Scientist: The target is a DUF427 domain-containing protein: MRDGYVVTWHGREYDAAPDGENVRIYAPEPGDGFEEARPGRYVRVLEPGEFGDLVYVRTTCSWRGEPFIVLAEADSWLRLEYTGGRAPVAHGLGLEEFDFGVYQGWAPAHEVTDLYEHRV

The starting design is an 86-residue minibinder: RKLLRRMLRAMARAVLSEAAIKNLAERLGISEEQVIDRLVSDTIRADEAGGDEVEVEGIEDEETRRLVEAAVRRILEPLRRARRER

This is the structural model for those sequences.
Amino acid sequence: MRDGYVVTWHGREYDAAPDGENVRIYAPEPGDGFEEARPGRYVRVLEPGEFGDLVYVRTTCSWRGEPFIVLAEADSWLRLEYTGGRAPVAHGLGLEEFDFGVYQGWAPAHEVTDLYEHRV
Amino acid sequence: RKLLRRMLRAMARAVLSEAAIKNLAERLGISEEQVIDRLVSDTIRADEAGGDEVEVEGIEDEETRRLVEAAVRRILEPLRRARRER
Repeated sequence: MRDGYVVTWHGREYDAAPDGENVRIYAPEPGDGFEEARPGRYVRVLEPGEFGDLVYVRTTCSWRGEPFIVLAEADSWLRLEYTGGRAPVAHGLGLEEFDFGVYQGWAPAHEVTDLYEHRV
Repeated sequence: RKLLRRMLRAMARAVLSEAAIKNLAERLGISEEQVIDRLVSDTIRADEAGGDEVEVEGIEDEETRRLVEAAVRRILEPLRRARRER
């Protein structure tokens, strides 16, 4: 399950971040043109024309008949954010208002269905 | 910043429900597309400011302002997470 920016460079997908008109790419190992940001995280900046499509990858699912995005996984639990847009429904599911209008909670992974990775 | 705006437009539509976008459009008296444009612009401004707090201007209704600020935070967090190097 993925949730993040991704770009293709030389036929391989890399975790990425937009940087103006450029894109930063990240690798877990050293390589030509990469600089170490911290142990296990190497960064290279690519200019327009050097990289393929920059996209965001996001995982959606269903839980208790409602739509969610998957934010994280811990053991056999998934951190979900409600995308159904109905506050009374979110409250009825026992979700917490993590920010104004934003409802999140933990759900057992085995109760979650329709896991699907989107590129946006 | 054509690349960043394109990505943030996609992100705004990915993280906000259609109902939330419609609600903001009604509260602000503008089209849904204009809501997306505003959220992207506010997110870029917040990103350039670099702080932990998100504040938007030009919205007098407190509840509407809080909704816009929360939306901006939701769009901004994945961008900041992706850029975190240290």

How does it sit on the target?

Colleague: The structures and binding effects here are a model's presumably reasonable guesses, and none is measured. In binder helix 1, L3, L4, M7 and M11 cover a largely hydrophobic patch formed by target Y5, P18, L54, V55 and Y56. In helix 4, E63, R66, L67 and A70 surround target F100, while R73, R74 and R81 form salt bridges with target D99, E81 and D3, respectively. The binder's tail reaches target R24, R38 and R41.

Scientist: What does the first step, L4→T/E85→Y, do?

Colleague: It is predicted to weaken binding. Binder L4 rests against target P18, whereas T4 has no stable partner. In the tail, Y85 trades the glutamate's salt bridge with target R24 for packing against target Y26. The binder's N-terminal end also loses backbone hydrogen bonds to target E21. This step alone cannot separate the two mutations.

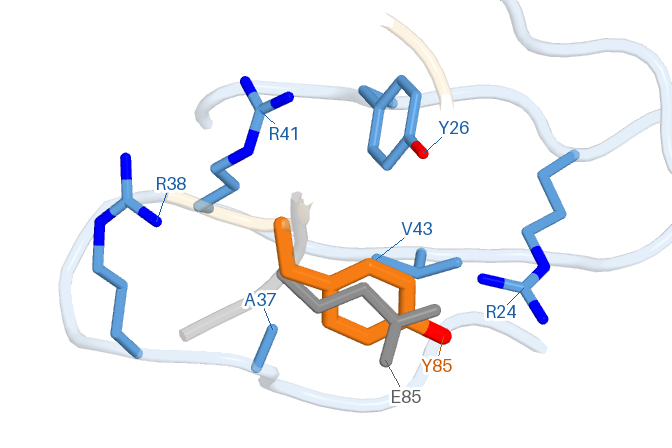
E85→Y, with the old side chain in gray, the new one in orange, and target R24, Y26, A37, R38, R41 and V43 in blue. Throughout, dashed lines are the polar contacts of just the one model drawn; a bond that most other predictions lack is treated as absent in the text.

Scientist: And E63→A, in helix 4?

Colleague: Predicted binding is about unchanged. The glutamate lies against target F100, which the shorter alanine only grazes, and binder E85 loses its salt bridge to target R24. Neither contact seems essential here, but without a gain the starting design stays.

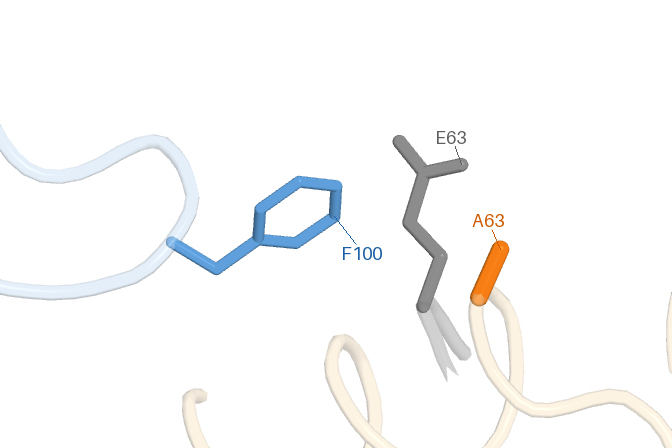
E63→A beside target F100.

Scientist: What about R1→L/A82→T?

Colleague: Together they are predicted to weaken binding. Binder L1 gains a backbone hydrogen bond to target E21. In helix 4, however, A82 fits against target Y5 and A17 and makes a backbone hydrogen bond to Y26, while T82 only brushes them. A branched side chain may be too bulky there, though the pairing leaves that uncertain.

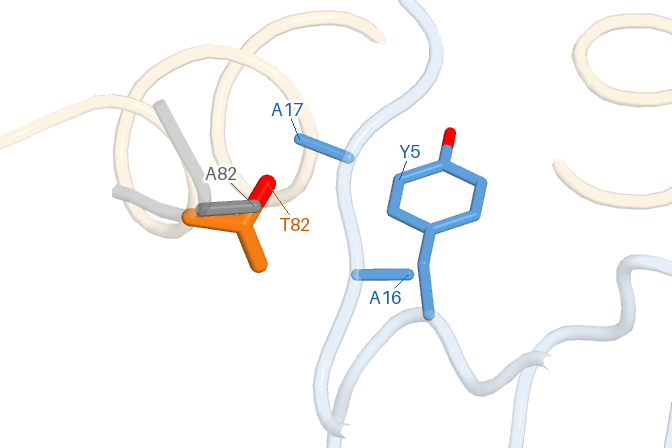
A82→T with target Y5, A16 and A17.

Scientist: What happens with E85→Y alone?

Colleague: Binding is predicted to stay much the same. The tyrosine lies against target Y26 and R41, perhaps making up for the lost salt bridge to R24. That suggests the first step's setback comes from L4→T or from the combination.

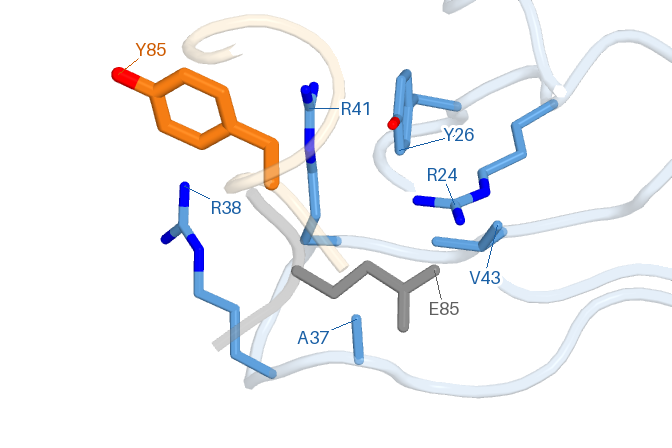
E85→Y among target R24, Y26, A37, R38, R41 and V43.

Scientist: How does R74→V fare, in helix 4?

Colleague: It is predicted to weaken binding greatly. Binder R74 forms a salt bridge with target E81 and leans on target V102. Valine has neither the reach nor the charge for that bridge, but the mutant cannot be placed reliably on the target, so its contacts are unknown.

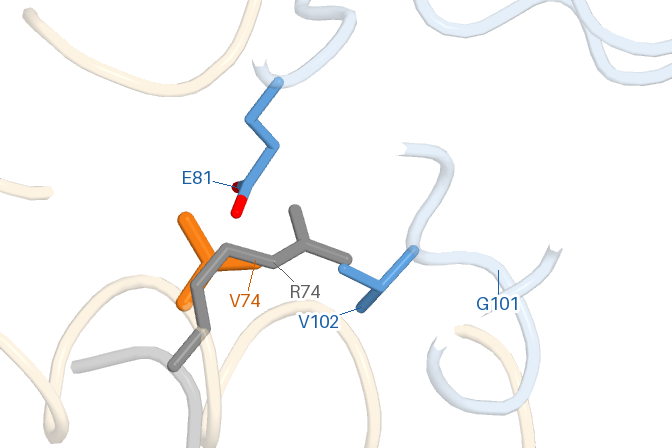
R74→V near target E81, G101 and V102.

Scientist: And a polar residue there, R74→S?

Colleague: That is also predicted to weaken binding, though less severely. Serine makes no lasting contact with the target. Polarity alone appears insufficient, probably because engaging target E81 takes a long, positively charged side chain.

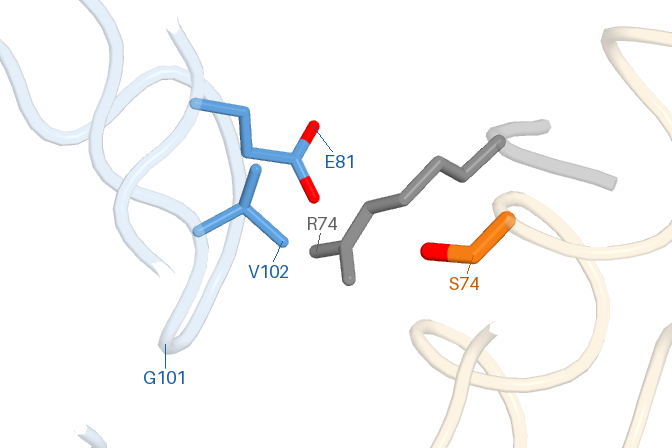
R74→S near target E81, G101 and V102.

Scientist: What does L3→K/R6→I do in helix 1?

Colleague: The pair is predicted to weaken binding. Binder L3 touches target L54 and E21, with a backbone hydrogen bond to the latter, and K3 keeps none of this. I6 loses even the arginine's faint contact with target L54. Putting a charge where leucine covers a hydrophobic surface is a plausible cause, although either mutation could contribute.

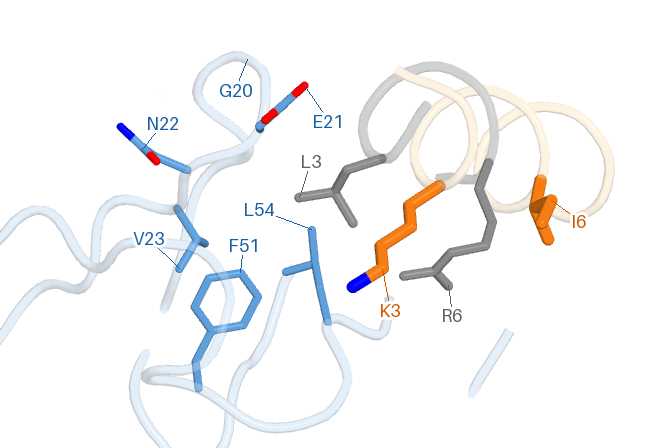
L3→K/R6→I with target G20, E21, N22, V23, F51 and L54.

Scientist: What about P78→K, in helix 4?

Colleague: This mutation is predicted to strengthen binding, and it gives the best design so far. The proline sits against target Y56, whereas the lysine forms a salt bridge with target D3. Removing a proline may also steady the helix. Helix 1 adjusts too: M7 gains a backbone hydrogen bond to target Y5 and contact with P18, while binder L3 moves from target E21 and L54 to N22. K78 is carried forward.

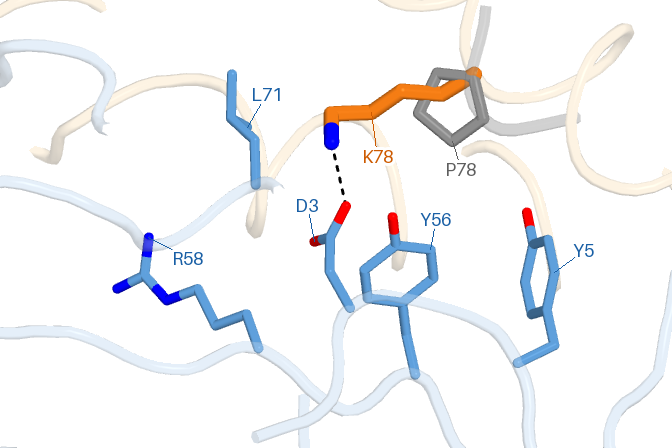
P78→K with target D3, Y5, Y56, R58 and L71.

Scientist: On that background, what does R74→F do?

Colleague: Binding is predicted to weaken sharply. The arginine here touches target L71 and bridges to E81, while the phenylalanine finds no stable contact. Binder E63 and R66 also come away from target F100. Bulk seems no substitute for the charge pair, which may help hold helix 4 in place.

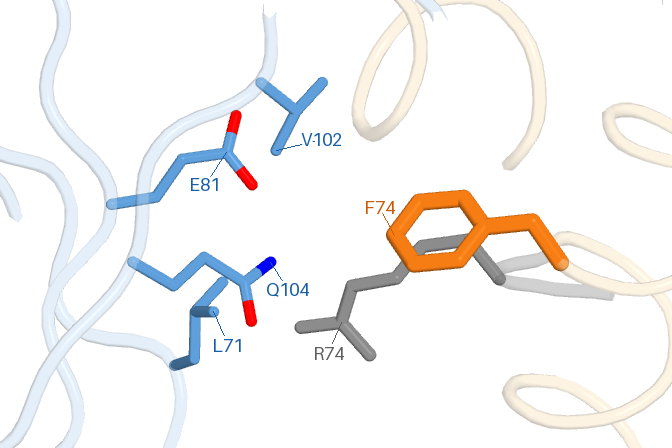
R74→F with target L71, E81, V102 and Q104.

Scientist: And M7→E, in helix 1?

Colleague: It is predicted to weaken binding by a wide margin. The methionine nestles among target Y5, P18, V23 and L54. Glutamate keeps the Y5 and P18 contacts, including the backbone hydrogen bond, but loses V23 and L54. The likely cost is burying a charge in a hydrophobic pocket.

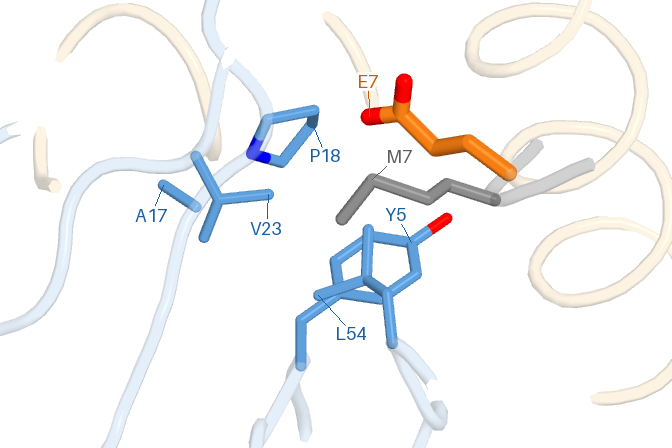
M7→E among target Y5, A17, P18, V23 and L54.

Scientist: How about R1→Q/R66→I?

Colleague: This pair is predicted to weaken binding considerably. Binder Q1 keeps the backbone hydrogen bond that R1 now makes to target E21. In helix 4, I66 scarcely reaches target F100, which the arginine lies against, and binder E63 and A70 lose that ring too. I suspect the disturbed packing around it, but neither mutation is isolated.

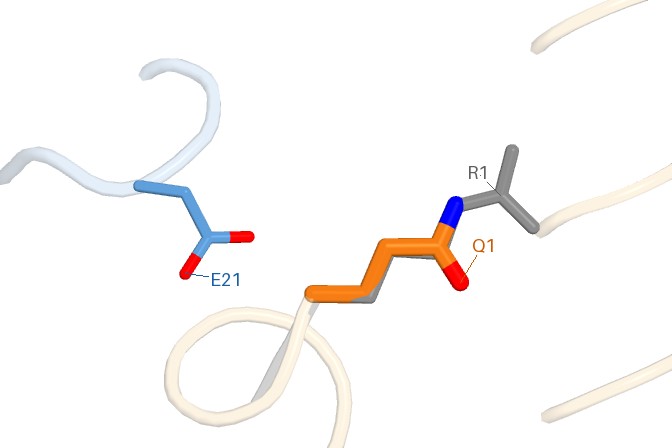
R1→Q beside target E21.

Scientist: What does L4→R do, in helix 1?

Colleague: It is predicted to strengthen binding, so R4 joins K78 in the best design so far. The arginine gives up the leucine's contact with target P18 and has no regular partner, so its own contacts don't explain the gain. Elsewhere, binder L3, R6 and R13 pick up target P48, L54 and V120, respectively, while a few other contacts lapse. Helix 1 may be settling differently.

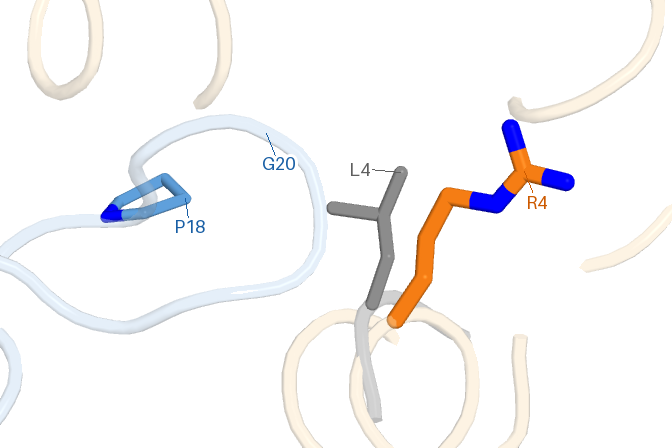
L4→R near target P18 and G20.

Scientist: And E63→D/A70→L, both in helix 4?

Colleague: They are predicted to weaken binding markedly. The shorter D63 loses contact with target F100, while L70 touches target D99 and F100 just as the alanine does. Since E63→A is tolerated in the starting design, crowding by leucine is a reasonable guess. Aspartate also favors helices less than glutamate, so both could matter.

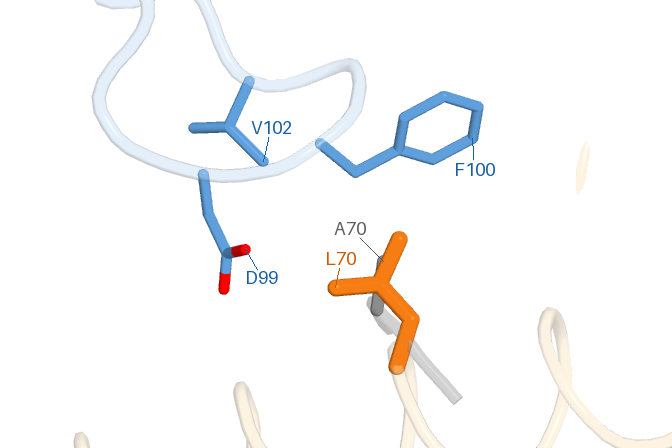
A70→L with target D99, F100 and V102.

Scientist: What about A14→W, in helix 1?

Colleague: Predicted binding weakens greatly. Tryptophan keeps the alanine's contacts with target Y56 and R58 and adds H118 and V120. However, binder L3, R6 and R13 lose the contacts that come with L4→R. The large ring may shift the whole helix, so touching more of the target locally need not help.

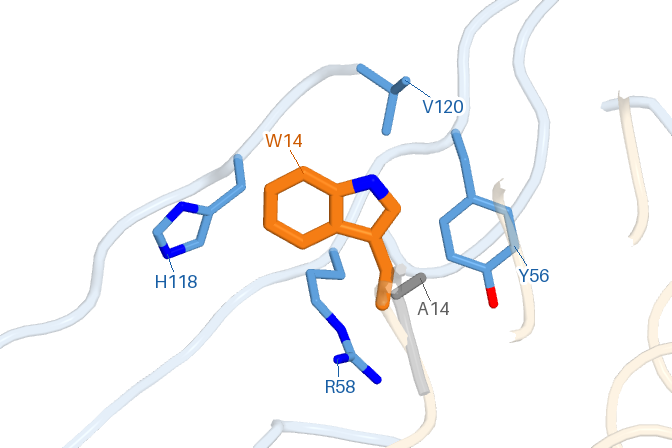
A14→W with target Y56, R58, H118 and V120.

Scientist: And L16→F, in the loop after helix 1?

Colleague: It makes little difference to predicted binding and is not kept. Both side chains only skim target R58, so this position probably lies too far out for a ring to add much.

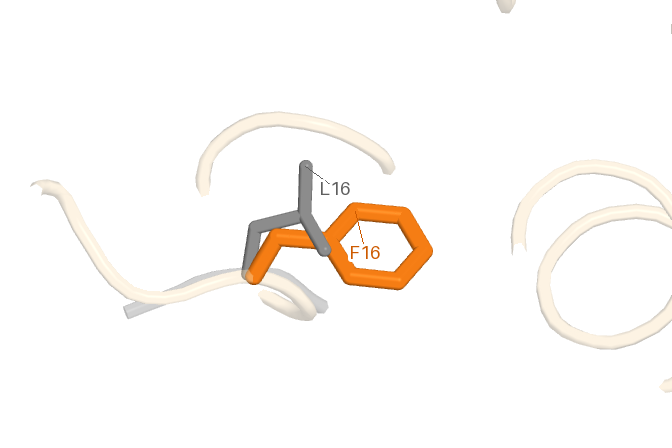
L16→F, with no target residue near enough to be drawn.

Scientist: What does R1→S/A10→I do?

Colleague: This step is predicted to strengthen binding, and both mutations enter the best design so far. Binder S1 hydrogen-bonds to target E21, which R1 hardly reaches in the preceding design. In helix 1, A10 only grazes target Y56 and V120, whereas I10 fits against Y5, L54, V55 and Y56. Isoleucine plausibly fills spare room over the hydrophobic patch, though the credit can't be divided between the two.

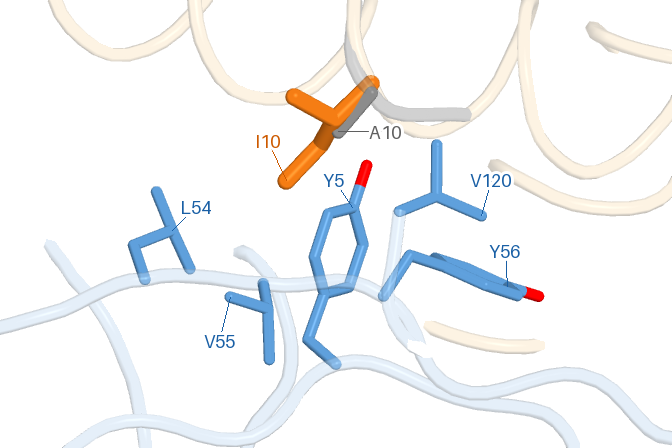
A10→I with target Y5, L54, V55, Y56 and V120.

Scientist: How does R66→M fare, in helix 4?

Colleague: Predicted binding holds about level, so R66 stays. Methionine lies against target F100 as the arginine does. This suggests that a long, flexible side chain matters more here than charge, which would also fit the poor contact made by the branched I66.

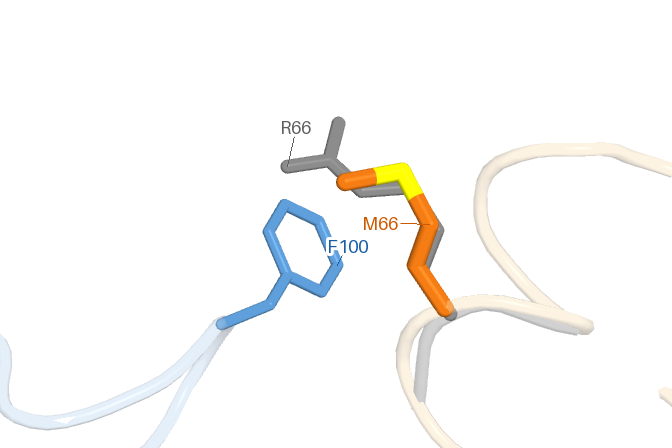
R66→M beside target F100.

Scientist: Which design is best overall?

Colleague: It carries R1→S/L4→R/A10→I/P78→K and is predicted to bind far more strongly than the start, with a confidently modelled interface. Its sequence is: SKLRRRMLRIMARAVLSEAAIKNLAERLGISEEQVIDRLVSDTIRADEAGGDEVEVEGIEDEETRRLVEAAVRRILEKLRRARRER

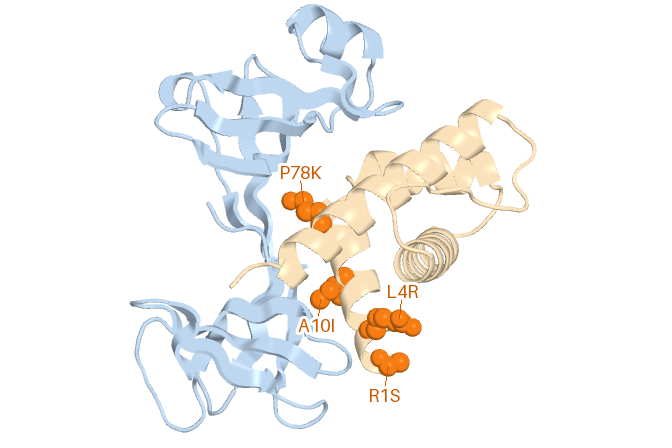
The whole final complex, with the target in pale blue, the binder in pale orange and the side chains that differ from the start as orange spheres.

Scientist: So what does this target want from a binder?

Colleague: The predictions favor a hydrophobic face on helix 1, with binder M7, I10 and M11 covering the patch around target Y5, L54 and Y56, and binder L3 against target V23, P48 and F51. Binder position 4 does better with arginine than leucine, for unclear reasons, and S1 offers a hydrogen bond to target E21.

On helix 4, they favor long, positive side chains facing the target's acids: binder R74 with E81 and binder K78 with D3. Binder R73 pairs with target D99 too, though no mutation tests it. Target F100 seems best served by a long side chain at binder position 66 and probably a small one at 70. Binder positions 16 and 85 look more tolerant.

The predictions argue most strongly against replacing binder R74, burying a charge at position 7 or putting a large ring at 14. Lysine at 3 and threonine at 82 also look unfavorable, although that evidence comes only from paired mutations.